# An antibody Fv against a bacterial HicA toxin: design review

The target is a HicA family toxin from a bacterial type II toxin-antitoxin system: MGDEYLLARMMRSKAGWGQADLERLYLSFGFDKREGGKHSVYVHPADPRQLRATVARHTSLPTGYVQTAIRLIRLLKEIQSESDP

The starting Fv: VH: QVQLVQSGAEVKKPGASVKVSCKASGYTVSSYLAHWVRQAPGQGLEWMGRINTYSGKTKYAPRLQDRVTMTRDTSTSTVYMELSSLRSEDTAVYYCARRLDVITEYWGQGTTVTVSS VL: DVVMTQSPLSLPVTLGQPASISCKSSQSPSELLWWIDINWFQQRPGQSPRRLIYEVDNRDSGVPDRFSGSGSGTDFTLKISRVEAEDVGVYYCMQRNPHRWTFGQGTRLEIK

Backbone model:
């Protein structure tokens, strides 16, 4: 289970989040961090081709980064629900 | 441009089965989730289930799970929905809806299935 | 089981006037993390459904700006600021969650 509380907070307000916040969210949902440089890359093993995001290393990000994270986690939850009894 | 093309109209008798296809053409990369929705005459939309076109895994609406089977053929970018033990209340237009990414979604033109004696 | 309840079910509107359609979810607000994935669809006569709004208030590509979505808690609204003849059809709200899609019963919009 990921950090559902953090996800809910981001869903309610997409402004004011930075790379560290998104990293915490992605890692909590099982994404792996890859590569340094000017961006951090997060990839989920359940679908490495679609479940991936590149995040700029800033303390305050445009809301599009948060929107992408929410959408990727929704897709992940749909994929993971295939295992429910 | 992406286009979803479904198989043609079908007329079936009660007790038979129907298999509807939905083929994606154009640029269709990483289309992993495909949904099926039906609409009986004069009625609203009813979600039937989905298939993950990558894994082949499915999730079905509980009301239909005993009678519906969804499959895919990755080589032709086609998904299938098969409904068995047909009844007159299964008369409907059957739609496929396919997701291209975390936002974008396309719908097929619909397939009319008529179940009559 | 989630139920999405629309009102009104029939909506006659004069051309150029605003229209408003309500959709309520039966889930409690504390269970509705997925309620922000509320979609609105338009189905013109004889056509497939077309998505207008996703994630409560985002217009899909090519959707005119006279369409807007809003809502919070269990209550969601689709608004058309000025109804045009091409807007005739049935409108559905839908909640997506990881397990299923749940549609409202539909609202038929007609020009009176």
């Amino acid at each position: 289970m990921g950090d559902e509380y953090l996800l809910a907070r981001m869903m309610r307000s997409k402004a004011g989040w930075g790379q560290a916040d998104l990293e915490r969210l992605y890692l909590s949902f099982g994404f792996d961090k890859r590569e340094g440089g000017k961006h951090s890359v997060y990839v989920h093993p359940a679908d490495p081709r679609q479940l991936r995001a590149t995040v700029a290393r800033h303390t305050s990000l445009p809301t599009g980064y948060v929107q992408t994270a929410i959408r990727l986690i929704r897709l992940l939850k749909e994929i993971q629900s295939e295992s429910d009894p | 441009q992406v286009q979803l093309v479904q198989s043609g109209a079908e007329v079936k008798k009660p007790g038979a089965s129907v298999k509807v296809s939905c083929k994606a053409s154009g640029y269709t990369v990483s289309s992993y989730l495909a949904h099926w929705v039906r609409q009986a005459p004069g009625q609203g939309l009813e979600w039937m289930g989905r298939i993950n076109t990558y894994s082949g895994k499915t999730k079905y609406a509980p009301r239909l799970q005993d009678r519906v089977t969804m499959t895919r053929d990755t080589s032709t970018s086609t998904v299938y929905m098969e409904l068995s033990s047909l009844r007159s209340e299964d008369t409907a237009v059957y739609y496929c809806a396919r997701r291209l990414d975390v936002i974008t979604e396309y719908w097929g033109q619909g397939t009319t299935v008529t179940v009559s004696s | 089981d989630v139920v999405m309840t629309q009102s009104p079910l029939s909506l006659p509107v004069t051309l150029g006037q605003p229209a408003s359609i309500s959709c309520k979810s039966s889930q409690s607000p504390s269970e509705l993390l997925w309620w922000i994935d509320i979609n609105w669809f338009q189905q013109r006569p004889g056509q497939s459904p077309r998505r207008l709004i996703y994630e409560v208030d985002n217009r899909d590509s090519g959707v005119p700006d006279r369409f807007s979505g809003s809502g919070s808690g269990t209550d969601f609204t689709l608004k058309i600021s000025r109804v045009e003849a091409e807007d005739v059809g049935v409108y559905y709200c839908m909640q997506r969650n990881p397990h299923r899609w749940t549609f409202g019963q539909g609202t038929r919009l007609e020009i009176k």

Every complex described here is a computer model, and every binding outcome is a prediction drawn from those models rather than a measurement. Numbering is sequential along each chain. Antibody residues carry VH or VL, and numbered residues without either label belong to the target.

The site is mostly a helical stretch from Gln67 to Glu82. It runs from basic Arg71 and Arg74 toward acidic Glu78 and Glu82, with nonpolar Leu72, Leu75 and Ile79 along the way. Ala8 and Met11 on another helix, and loops around Gln50 and Asp84, complete the surface. Each variant is compared with the reference, the best design so far, which at first is the starting Fv.

## VH CDR3 and neighbouring loops

The first variant has phenylalanine in place of VH Leu33, leucine in place of VH Val102 and phenylalanine in place of VL Trp35. It is expected to enhance affinity and becomes the reference. VH Phe33, in CDR1, lies against Leu75 and Glu78 as the leucine did, and VH Leu102, in CDR3, keeps the contacts with Arg71, Leu72 and Leu75. In VL CDR1, VL Phe35 reaches Lys77, whereas the tryptophan had no consistent partner. The larger VH side chains may fill the space along the helix better, but no single mutation can take the credit.

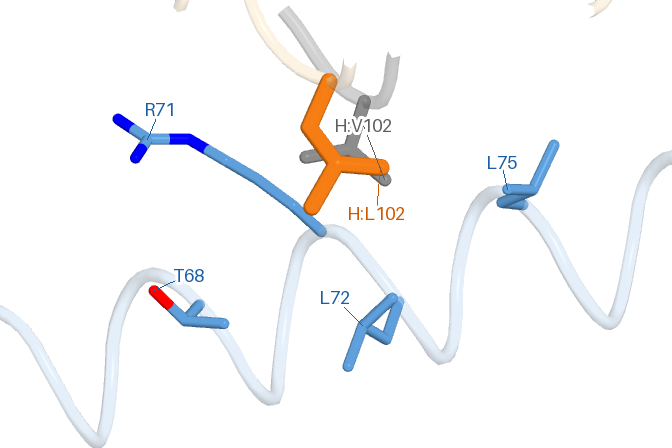
Leucine (orange) in place of VH Val102 (gray), with target residues Thr68, Arg71, Leu72 and Leu75 in blue. Dashes in these pictures mark polar contacts in a single prediction; the description keeps to bonds found in a majority of the models.

With asparagine in place of VH Lys57, tyrosine in place of VH Leu102 and aspartate in place of VL Phe35, the modelled interface deteriorates sharply. The old residues meet Glu82, the patch around Leu72, and Lys77, respectively. The variant cannot be placed reliably on the target, so its new contacts are unknown. Tyrosine may be too bulky for that patch, though either other mutation could be responsible.

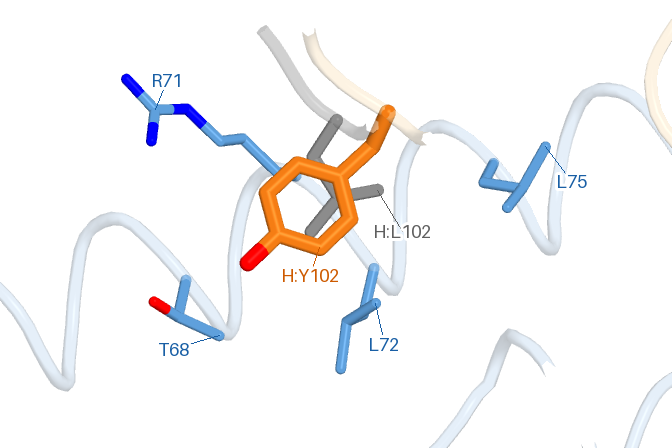
Tyrosine in place of VH Leu102, with target Arg71, Leu72 and Leu75.

Aspartate in place of VH Ile103 is expected to reduce affinity. The isoleucine rests against Arg71, and the aspartate keeps that contact while adding a salt bridge. VL Glu55 also gains packing against Arg74. These gains do not explain the result, but stripping water from the new carboxylate may cost more than the ion pair returns.

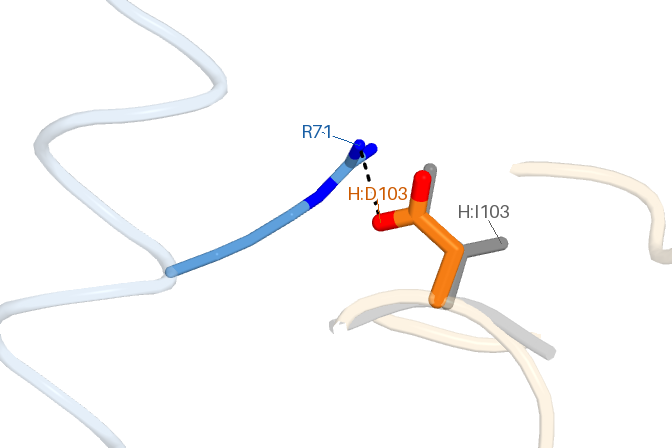
Aspartate in place of VH Ile103, beside target Arg71.

Valine in place of VH Ile103, aspartate in place of VL Glu31 and glutamate in place of VL Trp34 leave predicted affinity about the same, and the reference stands. Valine preserves the nonpolar contact with Arg71, and neither acid at VL position 31 engages the target consistently. VL Trp34 spreads over Glu4, Leu7, Ala8, Met11 and Lys77, while its replacement only grazes Met11. The backbone hydrogen bond from VL Ile36 to Arg74 also disappears. This edge of the interface may contribute less than its size suggests, unless the mutations offset one another.

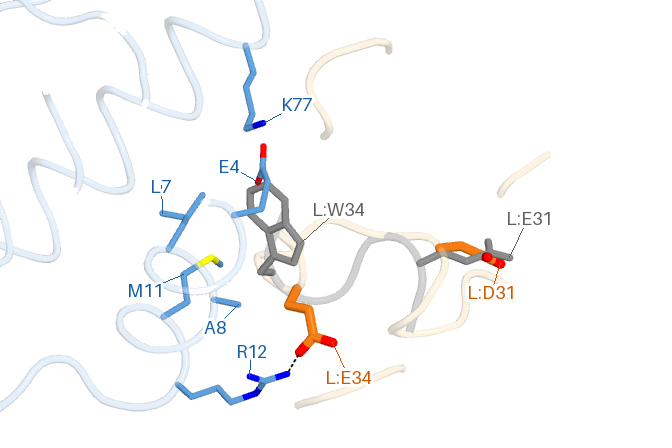
Glutamate in place of VL Trp34 and aspartate in place of VL Glu31, with target Glu4, Leu7, Ala8, Met11 and Lys77.

## VL CDR2 and the length of the target helix

Tyrosine in place of VL Glu55 is expected to reduce affinity greatly. This CDR2 glutamate lies against Arg71 and forms salt bridges with Arg71 and Arg74. With tyrosine, no dependable binding arrangement emerges. Because the mutation is made alone, it suggests that the paired arginines need a negative charge here that a bulky, neutral ring cannot supply.

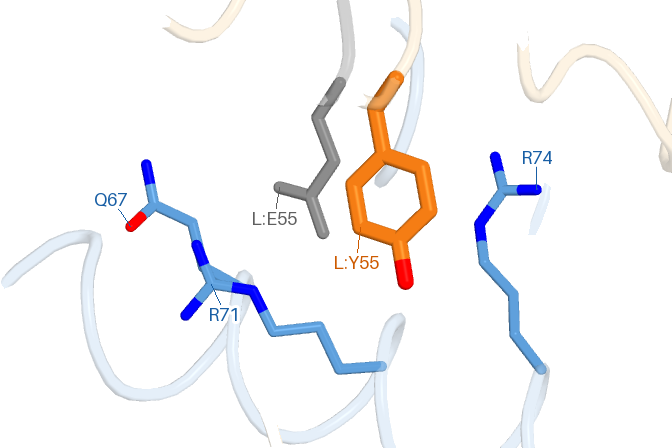
Tyrosine in place of VL Glu55, with target Gln67, Arg71 and Arg74.

Another variant carries tryptophan in place of VH Phe33, arginine in place of VH Lys57 and aspartate in place of VL Glu55, and its modelled interface deteriorates. Tryptophan extends the ring's contacts from Leu75 and Glu78 to Ile79 and Glu82, hydrogen bonding to the latter. Arginine meets Glu82 as lysine did. The shorter aspartate keeps its salt bridges but stops packing against Arg71, and the VL Ile36 backbone bond to Arg74 is lost. The cause is not isolated, but the extra tryptophan contacts are not enough to carry the combination.

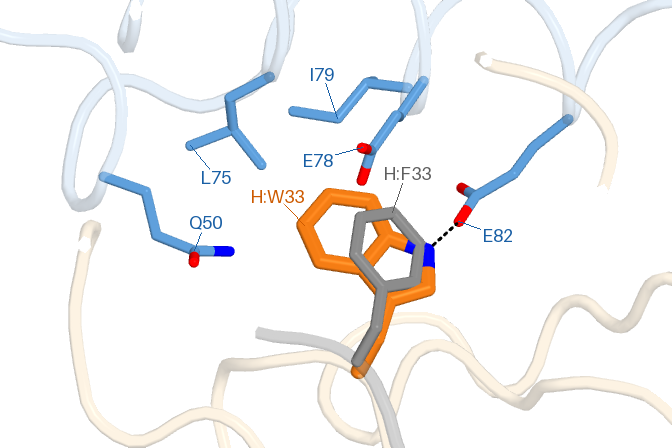
Tryptophan in place of VH Phe33, with target Leu75, Glu78, Ile79 and Glu82.

Asparagine in place of VH Arg50, tyrosine in place of VH Leu102 and tyrosine in place of VL Pro98 together are expected to reduce affinity severely. In the reference, VH Arg50 in CDR2 hydrogen bonds to Ser81 and the Glu78 backbone. VL Pro98, in CDR3, sits against Lys77 and Glu78 and bonds to Ser81 through its backbone. The variant's model is too uncertain to show what replaces these contacts. Tyrosine at VH position 102 again accompanies a large setback, and again it is not the only suspect.

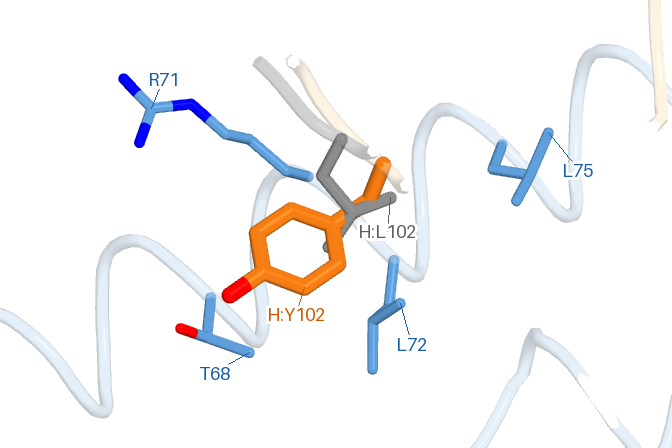
Tyrosine in place of VH Leu102, shown with target Thr68, Arg71, Leu72 and Leu75.

With tyrosine in place of VH Ser55, isoleucine in place of VH Leu102 and phenylalanine in place of VL Tyr54, the modelled interface deteriorates. VH position 55, in CDR2, trades a glancing contact with Glu82 for equally faint ones with Ala46 and Asp47. Either ring at VL framework position 54 only brushes Arg71. The clearest change is that VH Ile102 keeps Arg71 but loses Leu72 and Leu75, perhaps because branching next to the backbone fits this surface less well.

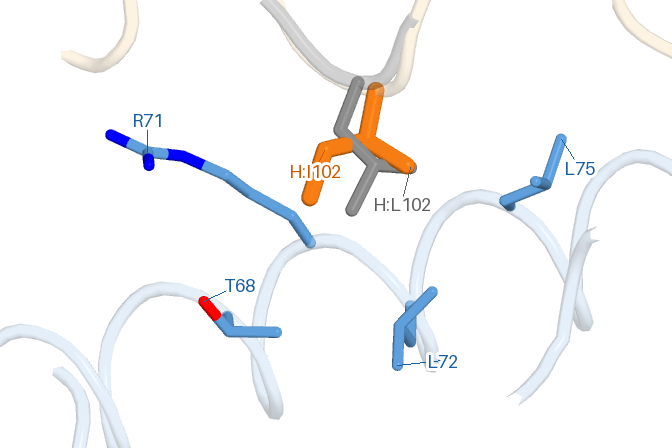
Isoleucine in place of VH Leu102, with target Arg71, Leu72 and Leu75.

## VH CDR1, VH CDR2 and the acidic end of the helix

Lysine in place of VH Asn52 is expected to reduce affinity by a wide margin. The asparagine, in CDR2, nestles against Glu82 and hydrogen bonds to it. Lysine bonds to the Ser81 backbone instead, and the Fv shifts on the target. VH Tyr32 gains contacts with Asp47 and Ile79, but VH Phe33 leaves Leu75 and VH Arg50 loses its bonds to Glu78 and Ser81. Although a positive charge looks suited to Glu82, lysine is probably too long to preserve this geometry.

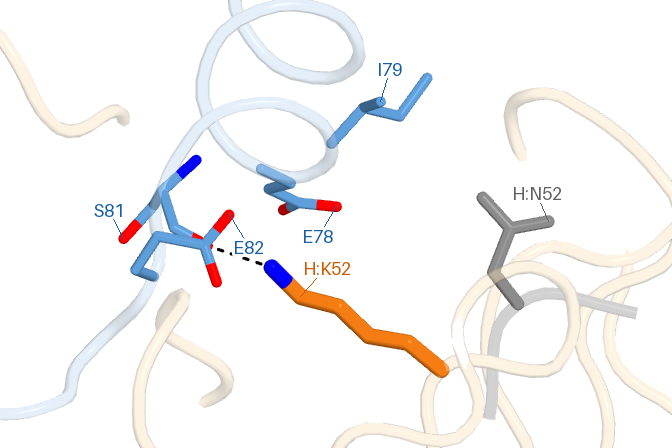
Lysine in place of VH Asn52, with target Glu78, Ile79, Ser81 and Glu82.

The next variant has arginine in place of VH Lys57, valine in place of VH Leu102 and tyrosine in place of VL Pro98. The modelled interface deteriorates. Arginine adds a hydrogen bond to the Glu82 backbone, but valine falls short of Leu75, and tyrosine gives up Lys77 and the backbone bond to Ser81 while touching Glu78 and Ser81. The hydrogen bonds of VH Arg50 and the VL Ile36 backbone go too. Weaker packing and a disturbed network around Ser81 could both contribute.

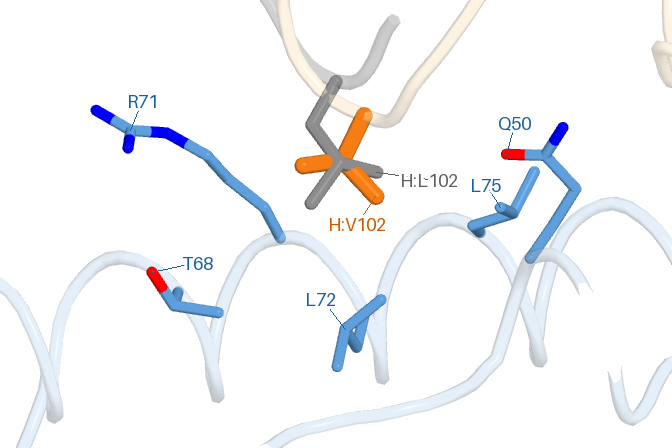
Valine in place of VH Leu102, with target Gln50, Arg71, Leu72 and Leu75.

Lysine in place of VH Phe33, valine in place of VH Arg50 and asparagine in place of VL Trp34 are expected to reduce affinity drastically. No trustworthy complex is available for reading new contacts. The mutations remove the ring over Leu75, the side chain bonding to Glu78 and Ser81, and the ring near Met11. Since an earlier variant tolerates losing VL Trp34, the VH mutations are the likelier causes.

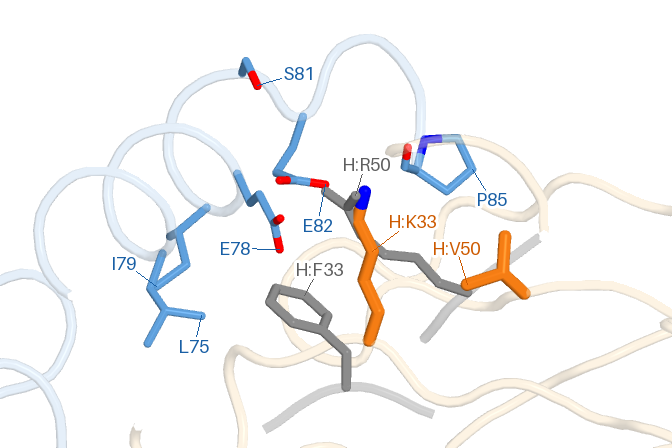
Lysine in place of VH Phe33 and valine in place of VH Arg50, with target Leu75, Glu78, Ile79 and Ser81.

With glutamate in place of VH Tyr32, phenylalanine in place of VH Asn52 and asparagine in place of VH Arg99, the modelled interface deteriorates severely. The old residues supply packing against Gln50 and Leu75, a hydrogen bond to Glu82 and a salt bridge to Glu78, respectively. The variant's placement is unresolved, but adding an acid while removing a base plausibly suits this acidic region poorly.

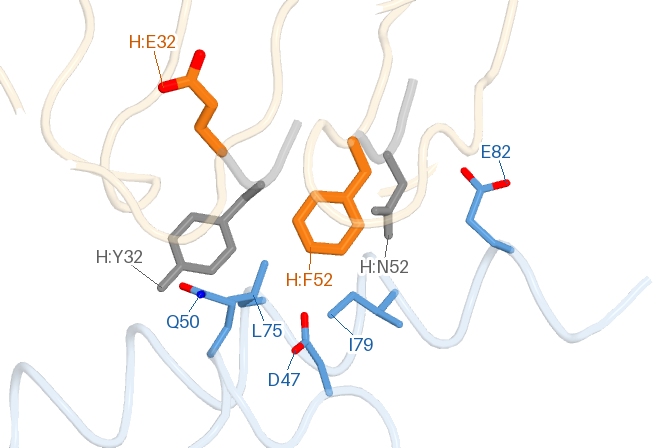
Phenylalanine in place of VH Asn52 and glutamate in place of VH Tyr32, with target Asp47, Gln50, Leu75 and Glu82.

Isoleucine in place of VH Lys57 is expected to enhance affinity, and this variant becomes the reference. Both side chains lie against Glu82, so the contacts alone do not explain the gain. The lysine forms no salt bridge there, and isoleucine may offer similar packing with less flexibility to lose.

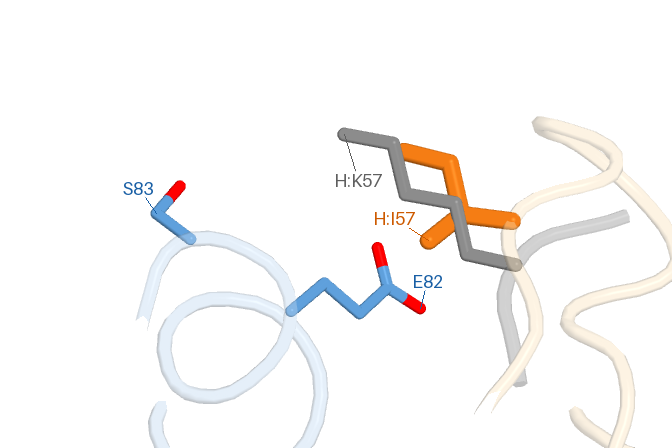
Isoleucine in place of VH Lys57, with target Glu82 and Ser83.

## The VL loops near Arg74 and Asp84

With serine in place of VL Ile36, serine in place of VL Asp57 and lysine in place of VL His99, the modelled interface improves, and all three mutations enter the reference. VL Ile36 touches Met11, whereas the serine hydrogen bonds to Arg74 through both backbone and side chain. VL position 57 has no lasting contact before or after. VL His99, in CDR3, rests against Ser81 and Asp84, while lysine only skims Asp84. A small hydroxyl partner for Arg74 is a reasonable explanation, though it is not tested alone.

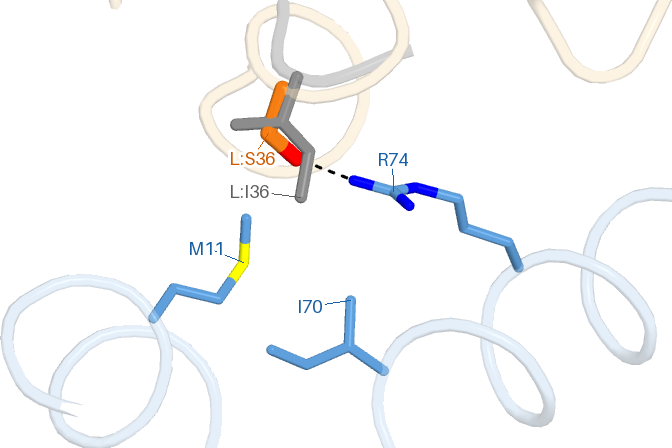
Serine in place of VL Ile36, with target Met11, Ile70 and Arg74.

Asparagine in place of VL Lys99 leaves predicted affinity essentially unchanged and is not carried forward. A faint contact with Asp84 gives way to a faint one with Ser81. The VL Ser36 backbone bond to Arg74 is lost, apparently at little cost.

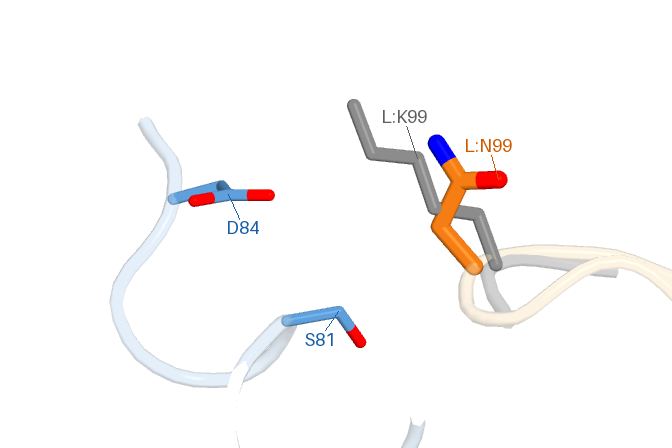
Asparagine in place of VL Lys99, with target Ser81 and Asp84.

## The whole interface

The best design carries VH Phe33, VH Ile57, VH Leu102, VL Phe35, VL Ser36, VL Ser57 and VL Lys99. Its interface is modelled with confidence, and its predicted affinity is far better than that of the starting Fv.

Its sequence: VH: QVQLVQSGAEVKKPGASVKVSCKASGYTVSSYFAHWVRQAPGQGLEWMGRINTYSGITKYAPRLQDRVTMTRDTSTSTVYMELSSLRSEDTAVYYCARRLDLITEYWGQGTTVTVSS VL: DVVMTQSPLSLPVTLGQPASISCKSSQSPSELLWFSDINWFQQRPGQSPRRLIYEVSNRDSGVPDRFSGSGSGTDFTLKISRVEAEDVGVYYCMQRNPKRWTFGQGTRLEIK

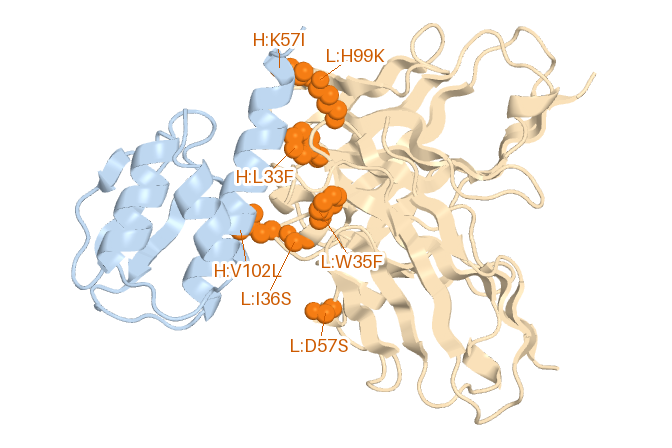
The final complex, with the target in pale blue, the Fv in pale orange and side chains that differ from the start as orange spheres.

At the basic end of the helix, the predictions favor glutamate at VL position 55 to pair with Arg71 and Arg74, and a nonpolar side chain at VH position 103 against Arg71. In the middle, they favor VH Leu102 over Leu72 and Leu75, VH Phe33 over Leu75, Glu78 and Ile79, and VL Ser36 beside Arg74, although these preferences come from combined mutations. At the acidic end, they favor short, polar VH Asn52 and nonpolar VH Ile57 against Glu82. VH Arg50, VH Arg99 and VL Pro98 appear worth keeping around Glu78 and Ser81, again on combined evidence, while VL positions 31, 34 and 99 look more tolerant.

The predictions argue most directly against tyrosine at VL position 55, lysine at VH position 52 and aspartate at VH position 103, and less directly against aromatic or beta-branched residues at VH position 102. They favor side chains that fit the helix and preserve its polar contacts over charges added simply because an opposite charge lies nearby.